User: The target is the glutaredoxin-like protein NrdH: MLTVYSKPNCIQCEMTKMWLNRNKIKYETVDVSEHPEKLEEIKLNGFQQLPVVALDDHFENAWSGFNLDRLEEFKESR

The starting nanobody is: EVQLVESGGGVVQPGGSLRLSCVASRIIAPDNFMAWYRQTPGNQRDWLATILTPGLPAYADSVKGRFTVSRDNAKNTVYLQMNSLRPEDTALYYCRDVDYDYWGQGTLVTVSS

In silico complex, binder last:
């Protein structure tokens, strides 16, 4: 299950969600402005921008920002 | 059938600028993801930038701050403004309609002193 860590008024967060919706890929959203512990976890894993996209709550293969290569790689692996 | 045609490539010195254009042969959906890629010999095509609507661009880290993607739906055209060009930007540049997986034939950019 993909988790999209996002915040309000985030252009790349919106683009990422729209791409996932367009491609009918299921995901859950976490608003880090309401979950400061998740924001700190993201920073501790080396991410400094949103969105952060992670599979099964593992940050080992996560990415940040709108990243078409990563999104398409995930779509192809399904 | 949609055909994408890139133009604006050429030879430029390091630090220079170029503007690439990608013209579609038919009206493309105004909210399709449109993207730019580049390819060097022996390598995969690398994603550079995507634009969904005029206000929703995104960039790969390697070009952020130097390249700007823009879109004019009235002209069925996508642009890539490339500034502060470096020799490693030398490549064949492709336009793509991501939603339909249409690719152009590419335009060559060479950055050399």
């Amino acid at each position: 299950m993909l988790t999209v860590y996002s915040k309000p008024n985030c252009i790349q967060c919106e683009m990422t969600k729209m791409w996932l919706n367009r491609n009918k890929i299921k995901y859950e959203t976490v608003d880090v402005s309401e979950h400061p512990e998740k924001l700190e976890e993201i920073k501790l894993n080396g991410f400094q921008q949103l969105p952060v996209v992670a599979l099964d709550d593992h940050f080992e293969n996560a990415w940040s920002g709108f990243n078409l290569d990563r999104l398409e790689e995930f779509k192809e692996s399904r | 059938e949609v055909q994408l045609v890139e133009s604006g490539g050429g030879v430029v010195q390091p630090g220079g600028s170029l503007r690439l254009s990608c013209v579609a042969s038919r009206i493309i959906a105004p909210d399709n993801f449109m993207a730019w890629y580049r390819q060097t010999p022996g390598n995969q095509r690398d994603w550079l930038a995507t634009i969904l609507t005029p206000g929703l661009p995104a960039y790969a880290d390697s070009v952020k701050g130097r390249f700007t993607v823009s879109r004019d739906n009235a002209k069925n055209t996508v642009y890539l403004q490339m500034n502060s060009l470096r020799p490693e930007d030398t490549a064949l540049y492709y336009c793509r309609d991501v939603d339909y997986d249409y690719w152009g034939q590419g335009t060559l950019v060479t950055v050399s002193s």

Where do they meet?

Expert: The site is mostly helical. Numbering each chain sequentially, without an antibody scheme, the target offers a hydrophobic patch of Ile11, Met15, Met18, Trp19, Leu68 and the loop residue Phe66, along with charged Arg22 and Glu72. The nanobody covers the patch with Phe33, Trp47, CDR2 and Val98. Its Asp31 and Asp99 form salt bridges with Arg22, and its Arg96 with Glu72. All structures and effects on binding here are a prediction model's judgments, not measurements.

User: What does Pro57→Ile do in the nanobody's CDR2?

Expert: It is a predicted gain, and this design becomes the baseline. Either residue only grazes target Ile11 and Met15, so contacts don't explain it. Removing proline's backbone constraint may help the loop settle.

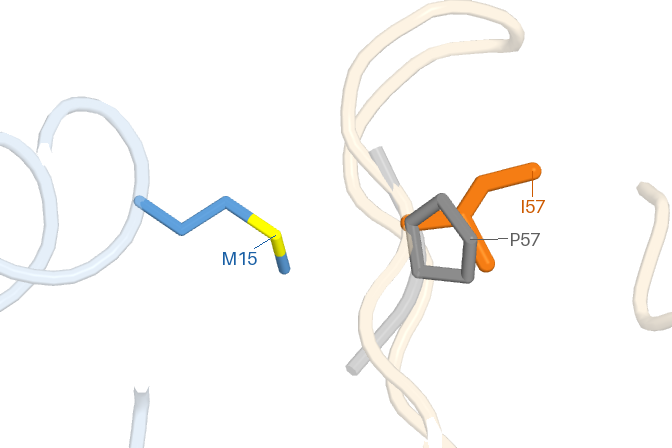
Pro57→Ile beside Met15, with the old side chain gray, the new one orange and target residues blue. Here and below, any dashes link polar atoms that lie close in one sampled model; the text goes by what most predictions agree on, which may be fewer bonds.

User: And Asp31→Leu, in CDR1?

Expert: That design is much less likely to bind, by the model. Aspartate makes a salt bridge and a backbone hydrogen bond with target Arg22, while the leucine design has no reliable pose. A greasy side chain probably suits this charged neighbor poorly.

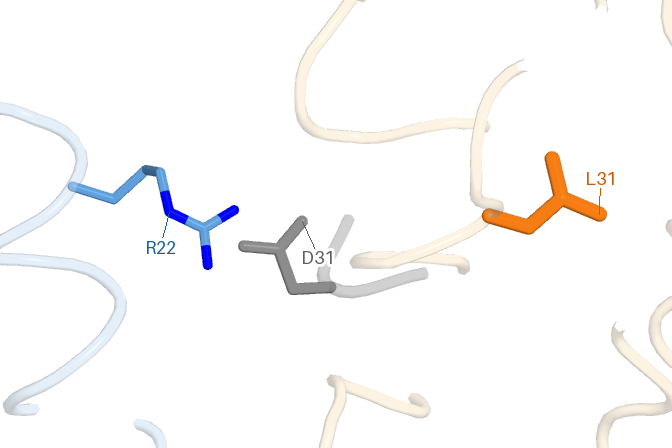
Asp31→Leu near target Arg22, with the variant laid onto the earlier design's pose.

User: What about Leu52→Val in CDR2?

Expert: It is predicted to stabilize the complex and joins the baseline. Leucine rests against target Met18, whereas valine just brushes Met15 and Met18. Since less contact does better, the shorter side chain may simply fit more easily.

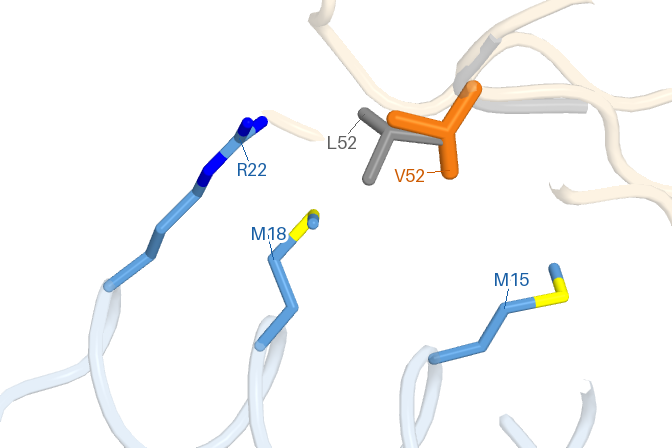
Leu52→Val with target Met15, Met18 and Arg22.

User: Does Leu56→Met, in the same loop, change anything?

Expert: The prediction is essentially unchanged, so leucine stays. Flexible methionine keeps leucine's packing on target Met15 and Met18 and also reaches Ile11 and Glu14, but that wider reach brings no evident benefit here.

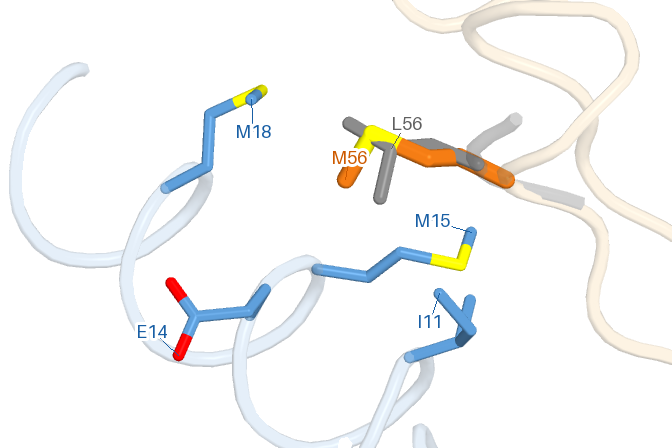
Leu56→Met with target Ile11, Glu14, Met15 and Met18.

User: How does Asp31→Trp fare?

Expert: It is a large predicted loss. The backbone hydrogen bond to target Arg22 survives, but the salt bridge goes, and a bulky, uncharged ring seems a poor substitute.

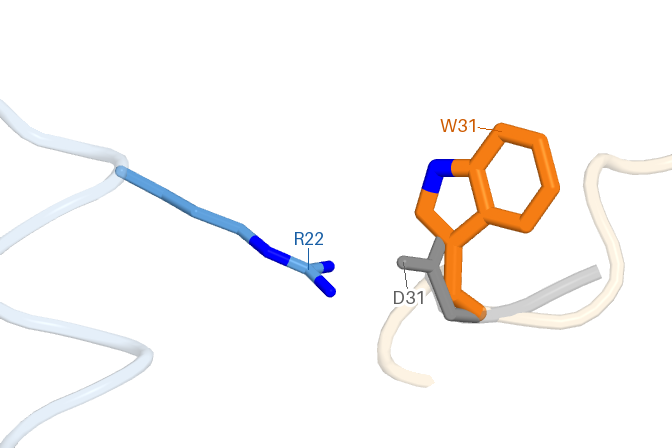
Asp31→Trp beside target Arg22.

User: What if proline returns, with Ile57→Pro?

Expert: The model expects it to destabilize the complex strongly. The faint contacts with target Ile11 and Met15 persist, but nanobody Phe33 loses its packing on Arg22. Proline may therefore act indirectly, through loop shape, and isoleucine stays.

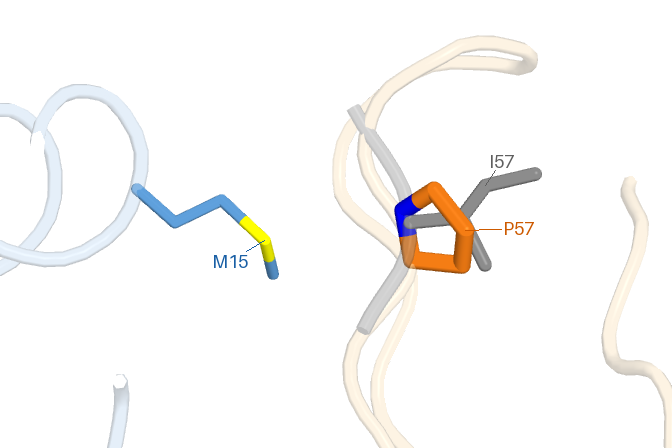
Ile57→Pro beside target Met15.

User: And Val98→Tyr in CDR3?

Expert: Binding becomes far less likely, by the model. Valine sits against target Leu68, and with tyrosine the nanobody cannot be placed with confidence. The ring may be too large for that space.

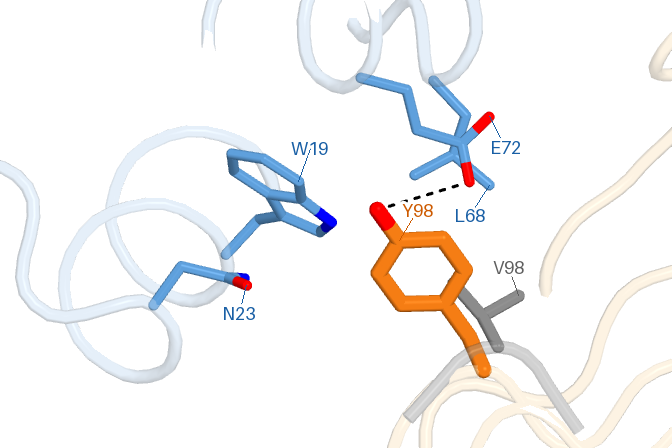
Val98→Tyr with target Trp19, Asn23, Leu68 and Glu72.

User: What does Asp31→Tyr give?

Expert: A predicted loss, though milder than with leucine or tryptophan. Tyrosine keeps the backbone hydrogen bond to target Arg22 and gives up the salt bridge. Its polar hydroxyl might soften the penalty.

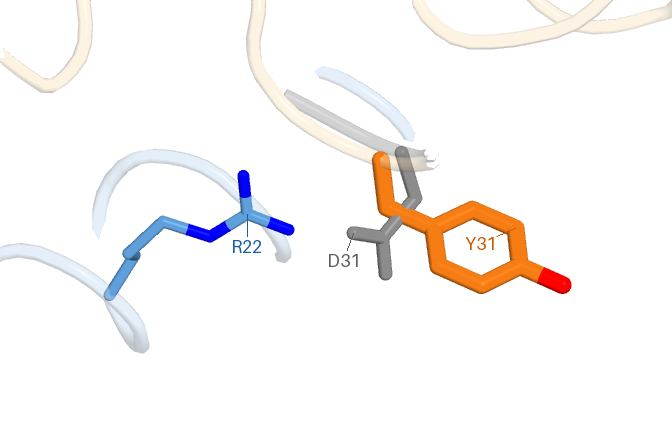
Asp31→Tyr beside target Arg22.

User: Suppose Asp31→Gly, Gly55→Ala, Leu56→Val and Asp99→Pro come together?

Expert: The predicted loss is severe, and no dependable pose emerges. The design removes both aspartates that pair with target Arg22, shortens the side chain lying on Met15 and Met18, and adds a methyl near Ile11. No single substitution can be blamed.

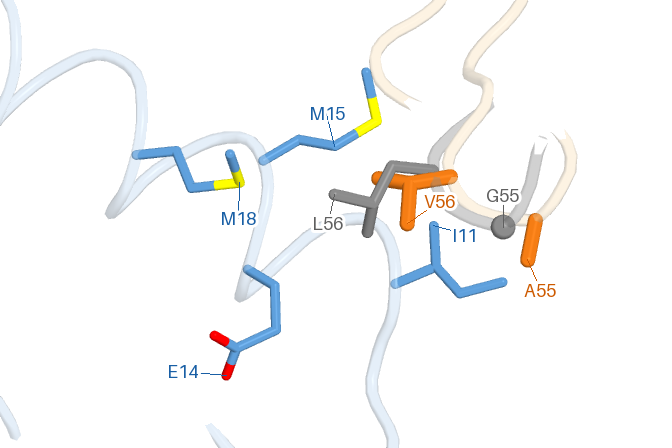
Leu56→Val and Gly55→Ala with target Ile11, Glu14, Met15 and Met18.

User: What about Phe33→Asp in CDR1?

Expert: This design is much less likely to bind, by the model. Phenylalanine lies against target Met18, Trp19, Arg22 and Phe66, while aspartate leaves the pose uncertain. Burying a charge in that largely hydrophobic spot is probably costly, even with Arg22 nearby.

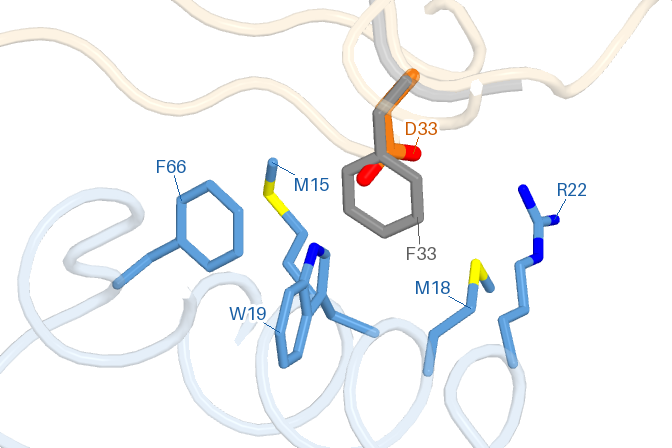
Phe33→Asp with target Met15, Met18, Trp19, Arg22 and Phe66, the variant laid onto the earlier design's pose.

User: And Phe33→Met with Leu56→Met?

Expert: The pair is a predicted gain and enters the baseline. Met33 keeps the packing on target Met18, Trp19 and Phe66 but leaves Arg22, and Met56 again extends to Ile11 and Glu14. Elsewhere, nanobody Val52 settles on Met18 and Trp47 gains a backbone hydrogen bond to target Asp69, although nanobody Asp46 now sits near that like charge. Leu56→Met alone is neutral, which points to Met33 or to the combination.

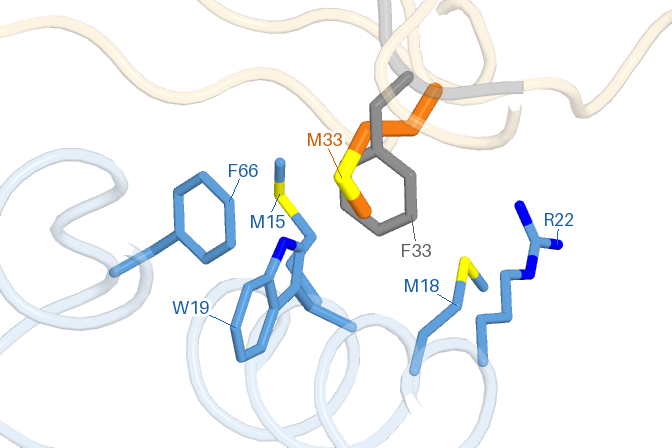
Phe33→Met with target Met15, Met18, Trp19, Arg22 and Phe66.

User: How do Arg96→Thr and Asp99→Tyr do in CDR3?

Expert: They are predicted to destabilize the complex greatly. Thr96 loses the salt bridge to target Glu72, and Tyr99 trades its bridge to Arg22 for packing on Trp19 and Arg22. Nanobody Asp31 also lets go of Arg22, and Met33 of Met18. The new packing, including Ala58 on target Gln12, apparently cannot make up for all this.

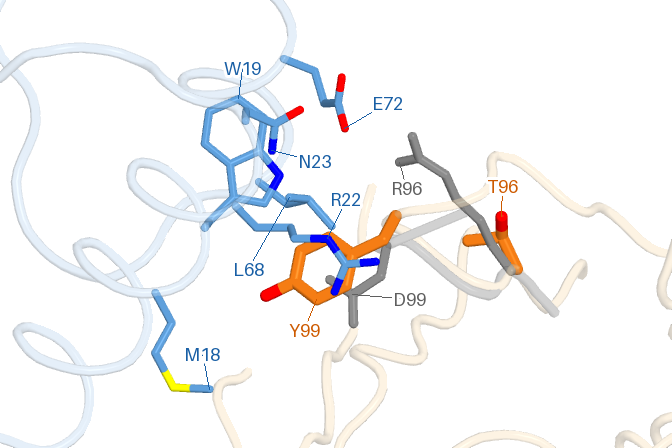
Asp99→Tyr and Arg96→Thr with target Trp19, Arg22, Leu68 and Glu72.

User: What does Val52→Leu do in this baseline?

Expert: It makes binding less likely, by the model. Leucine adds target Met15 to valine's packing on Met18, and nanobody Ala58 reaches Gln12, but Met33 loses Met18. The longer side chain may crowd its neighbors, so valine stays.

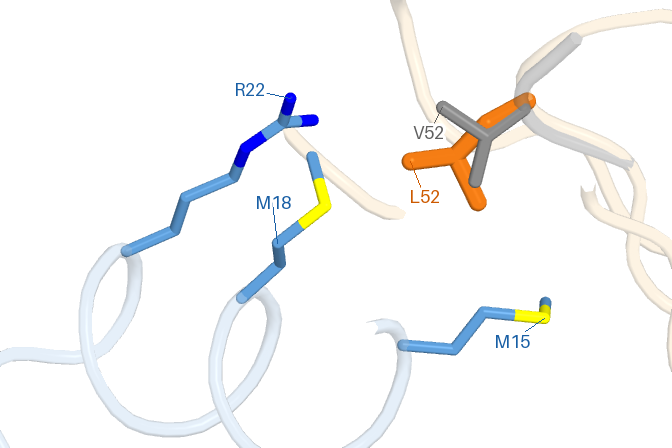
Val52→Leu with target Met15, Met18 and Arg22.

User: What about Pro30→Asp, Gly55→Ala, Ile57→Thr and Tyr100→Asn together?

Expert: They are predicted to stabilize the complex, and all are carried forward. Positions 30 and 100 make no lasting target contact before or after, while 55 still only skims Ile11, and 57 Ile11 and Met15. Nanobody Ala58 gains packing on Gln12, but it does so in losing designs too, so the cause is unclear.

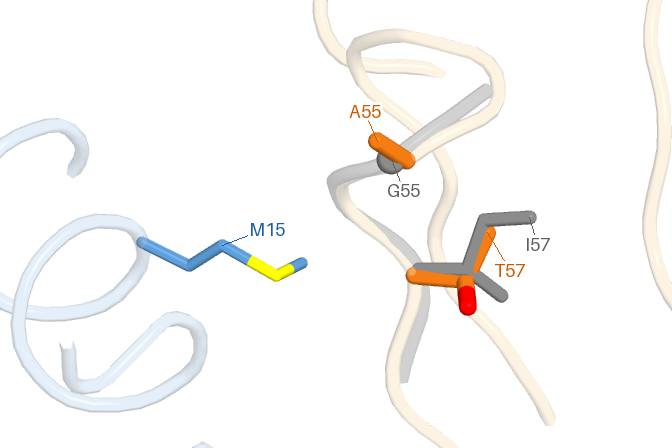
Ile57→Thr and Gly55→Ala near target Met15.

User: And Met33→Leu, Thr50→Met, Ala58→Ser and Asp99→Trp?

Expert: That is a heavy predicted loss, with no trustworthy pose. In the baseline, positions 33, 50 and 58 all press on target Phe66, the latter two also on Met15, while Asp99 pairs with Arg22. Disturbed packing, the missing charge or both could be responsible.

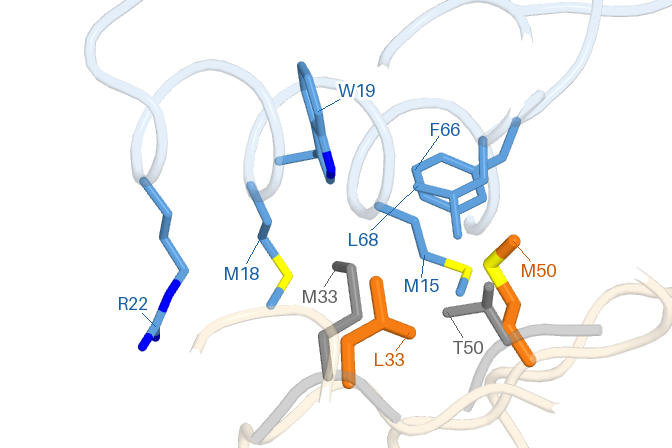
Thr50→Met and Met33→Leu with target Met15, Met18, Trp19 and Phe66.

User: How about Asp31→Arg with Thr57→Gly?

Expert: The model sees little difference, so the baseline stands. Arg31 keeps the backbone hydrogen bond to target Arg22 but replaces the salt bridge with a nearby like charge. Gly57 stays peripheral, and nanobody Met56 loses Met18. Unless glycine compensates, this salt bridge is dispensable here, and polarity at 31 may matter more than the sign of the charge.

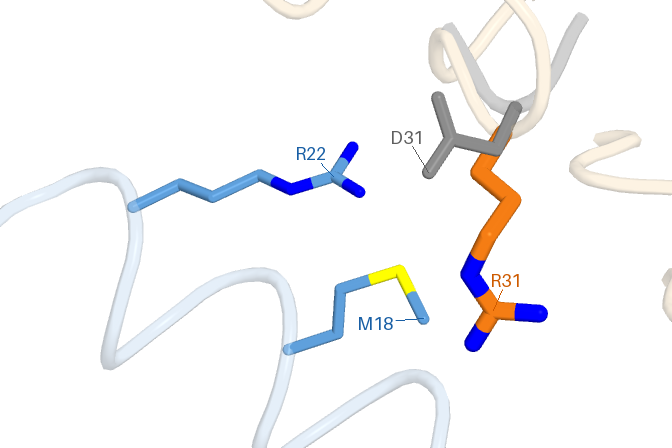
Asp31→Arg with target Met18 and Arg22.

User: What do Met33→Phe, Ala35→Val, Thr50→Val and Asp99→Gln do?

Expert: Together they make binding far less likely, by the model. Phe33 and Val50 keep their predecessors' contacts, Val35 closes in on target Leu68, and Gln99 touches Arg22 without a salt bridge. In the framework, Tyr37 loses Leu68 and Trp47 loses Phe66, though Asp46 moves away from Asp69. Added bulk or the lost charge may be at fault, but neither is isolated.

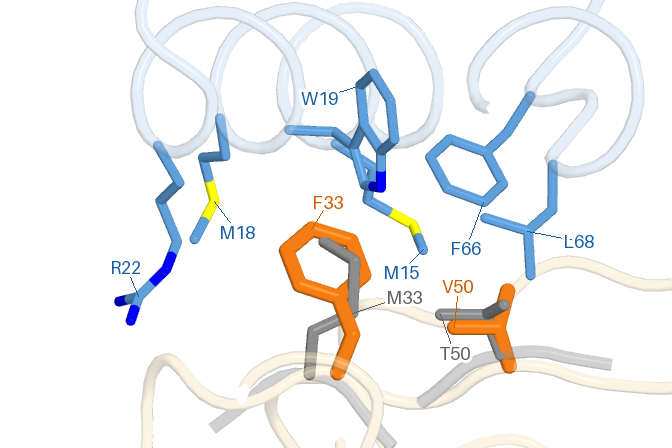
Met33→Phe and Thr50→Val with target Met15, Met18, Trp19 and Phe66.

User: Which design is best overall?

Expert: The one carrying Pro30→Asp, Phe33→Met, Leu52→Val, Gly55→Ala, Leu56→Met, Pro57→Thr and Tyr100→Asn. It is a large predicted gain over the start, with a confidently modelled interface.

Its sequence is: EVQLVESGGGVVQPGGSLRLSCVASRIIADDNMMAWYRQTPGNQRDWLATIVTPAMTAYADSVKGRFTVSRDNAKNTVYLQMNSLRPEDTALYYCRDVDNDYWGQGTLVTVSS

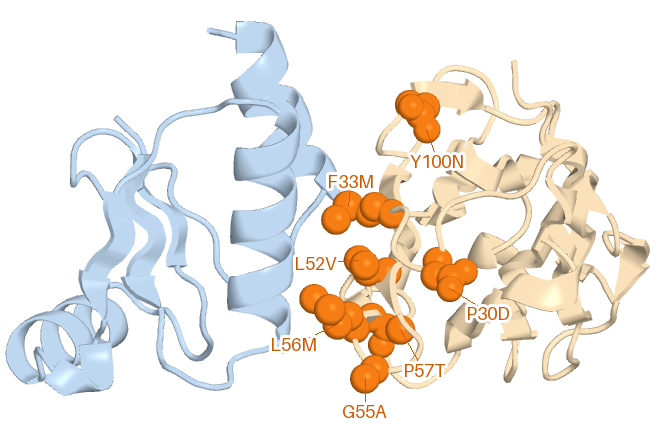
The whole final complex, with the target pale blue, the nanobody pale orange and side chains that differ from the start as orange spheres.

User: So what does this target want from a binder?

Expert: The predictions favor closely fitted hydrophobic cover for target Met15, Met18, Trp19, Phe66 and Leu68. That means methionine at nanobody position 33, alongside Met56, and compact valines at 52 and 98. Tyr37, Trp47, Thr50 and Ala58 complete that surface, though none is varied alone.

Around the patch, they favor Asp99 facing target Arg22 and Arg96 facing Glu72. Every design replacing either does far worse, but always with other substitutions present. Position 31 appears to want a charged side chain and a backbone hydrogen bond to Arg22, with aspartate the best-supported choice.

They disfavor leucine or aromatics at 31, aspartate at 33, leucine at 52, proline at 57 and tyrosine at 98. Extra contact alone does not make a design more likely to bind, by the model.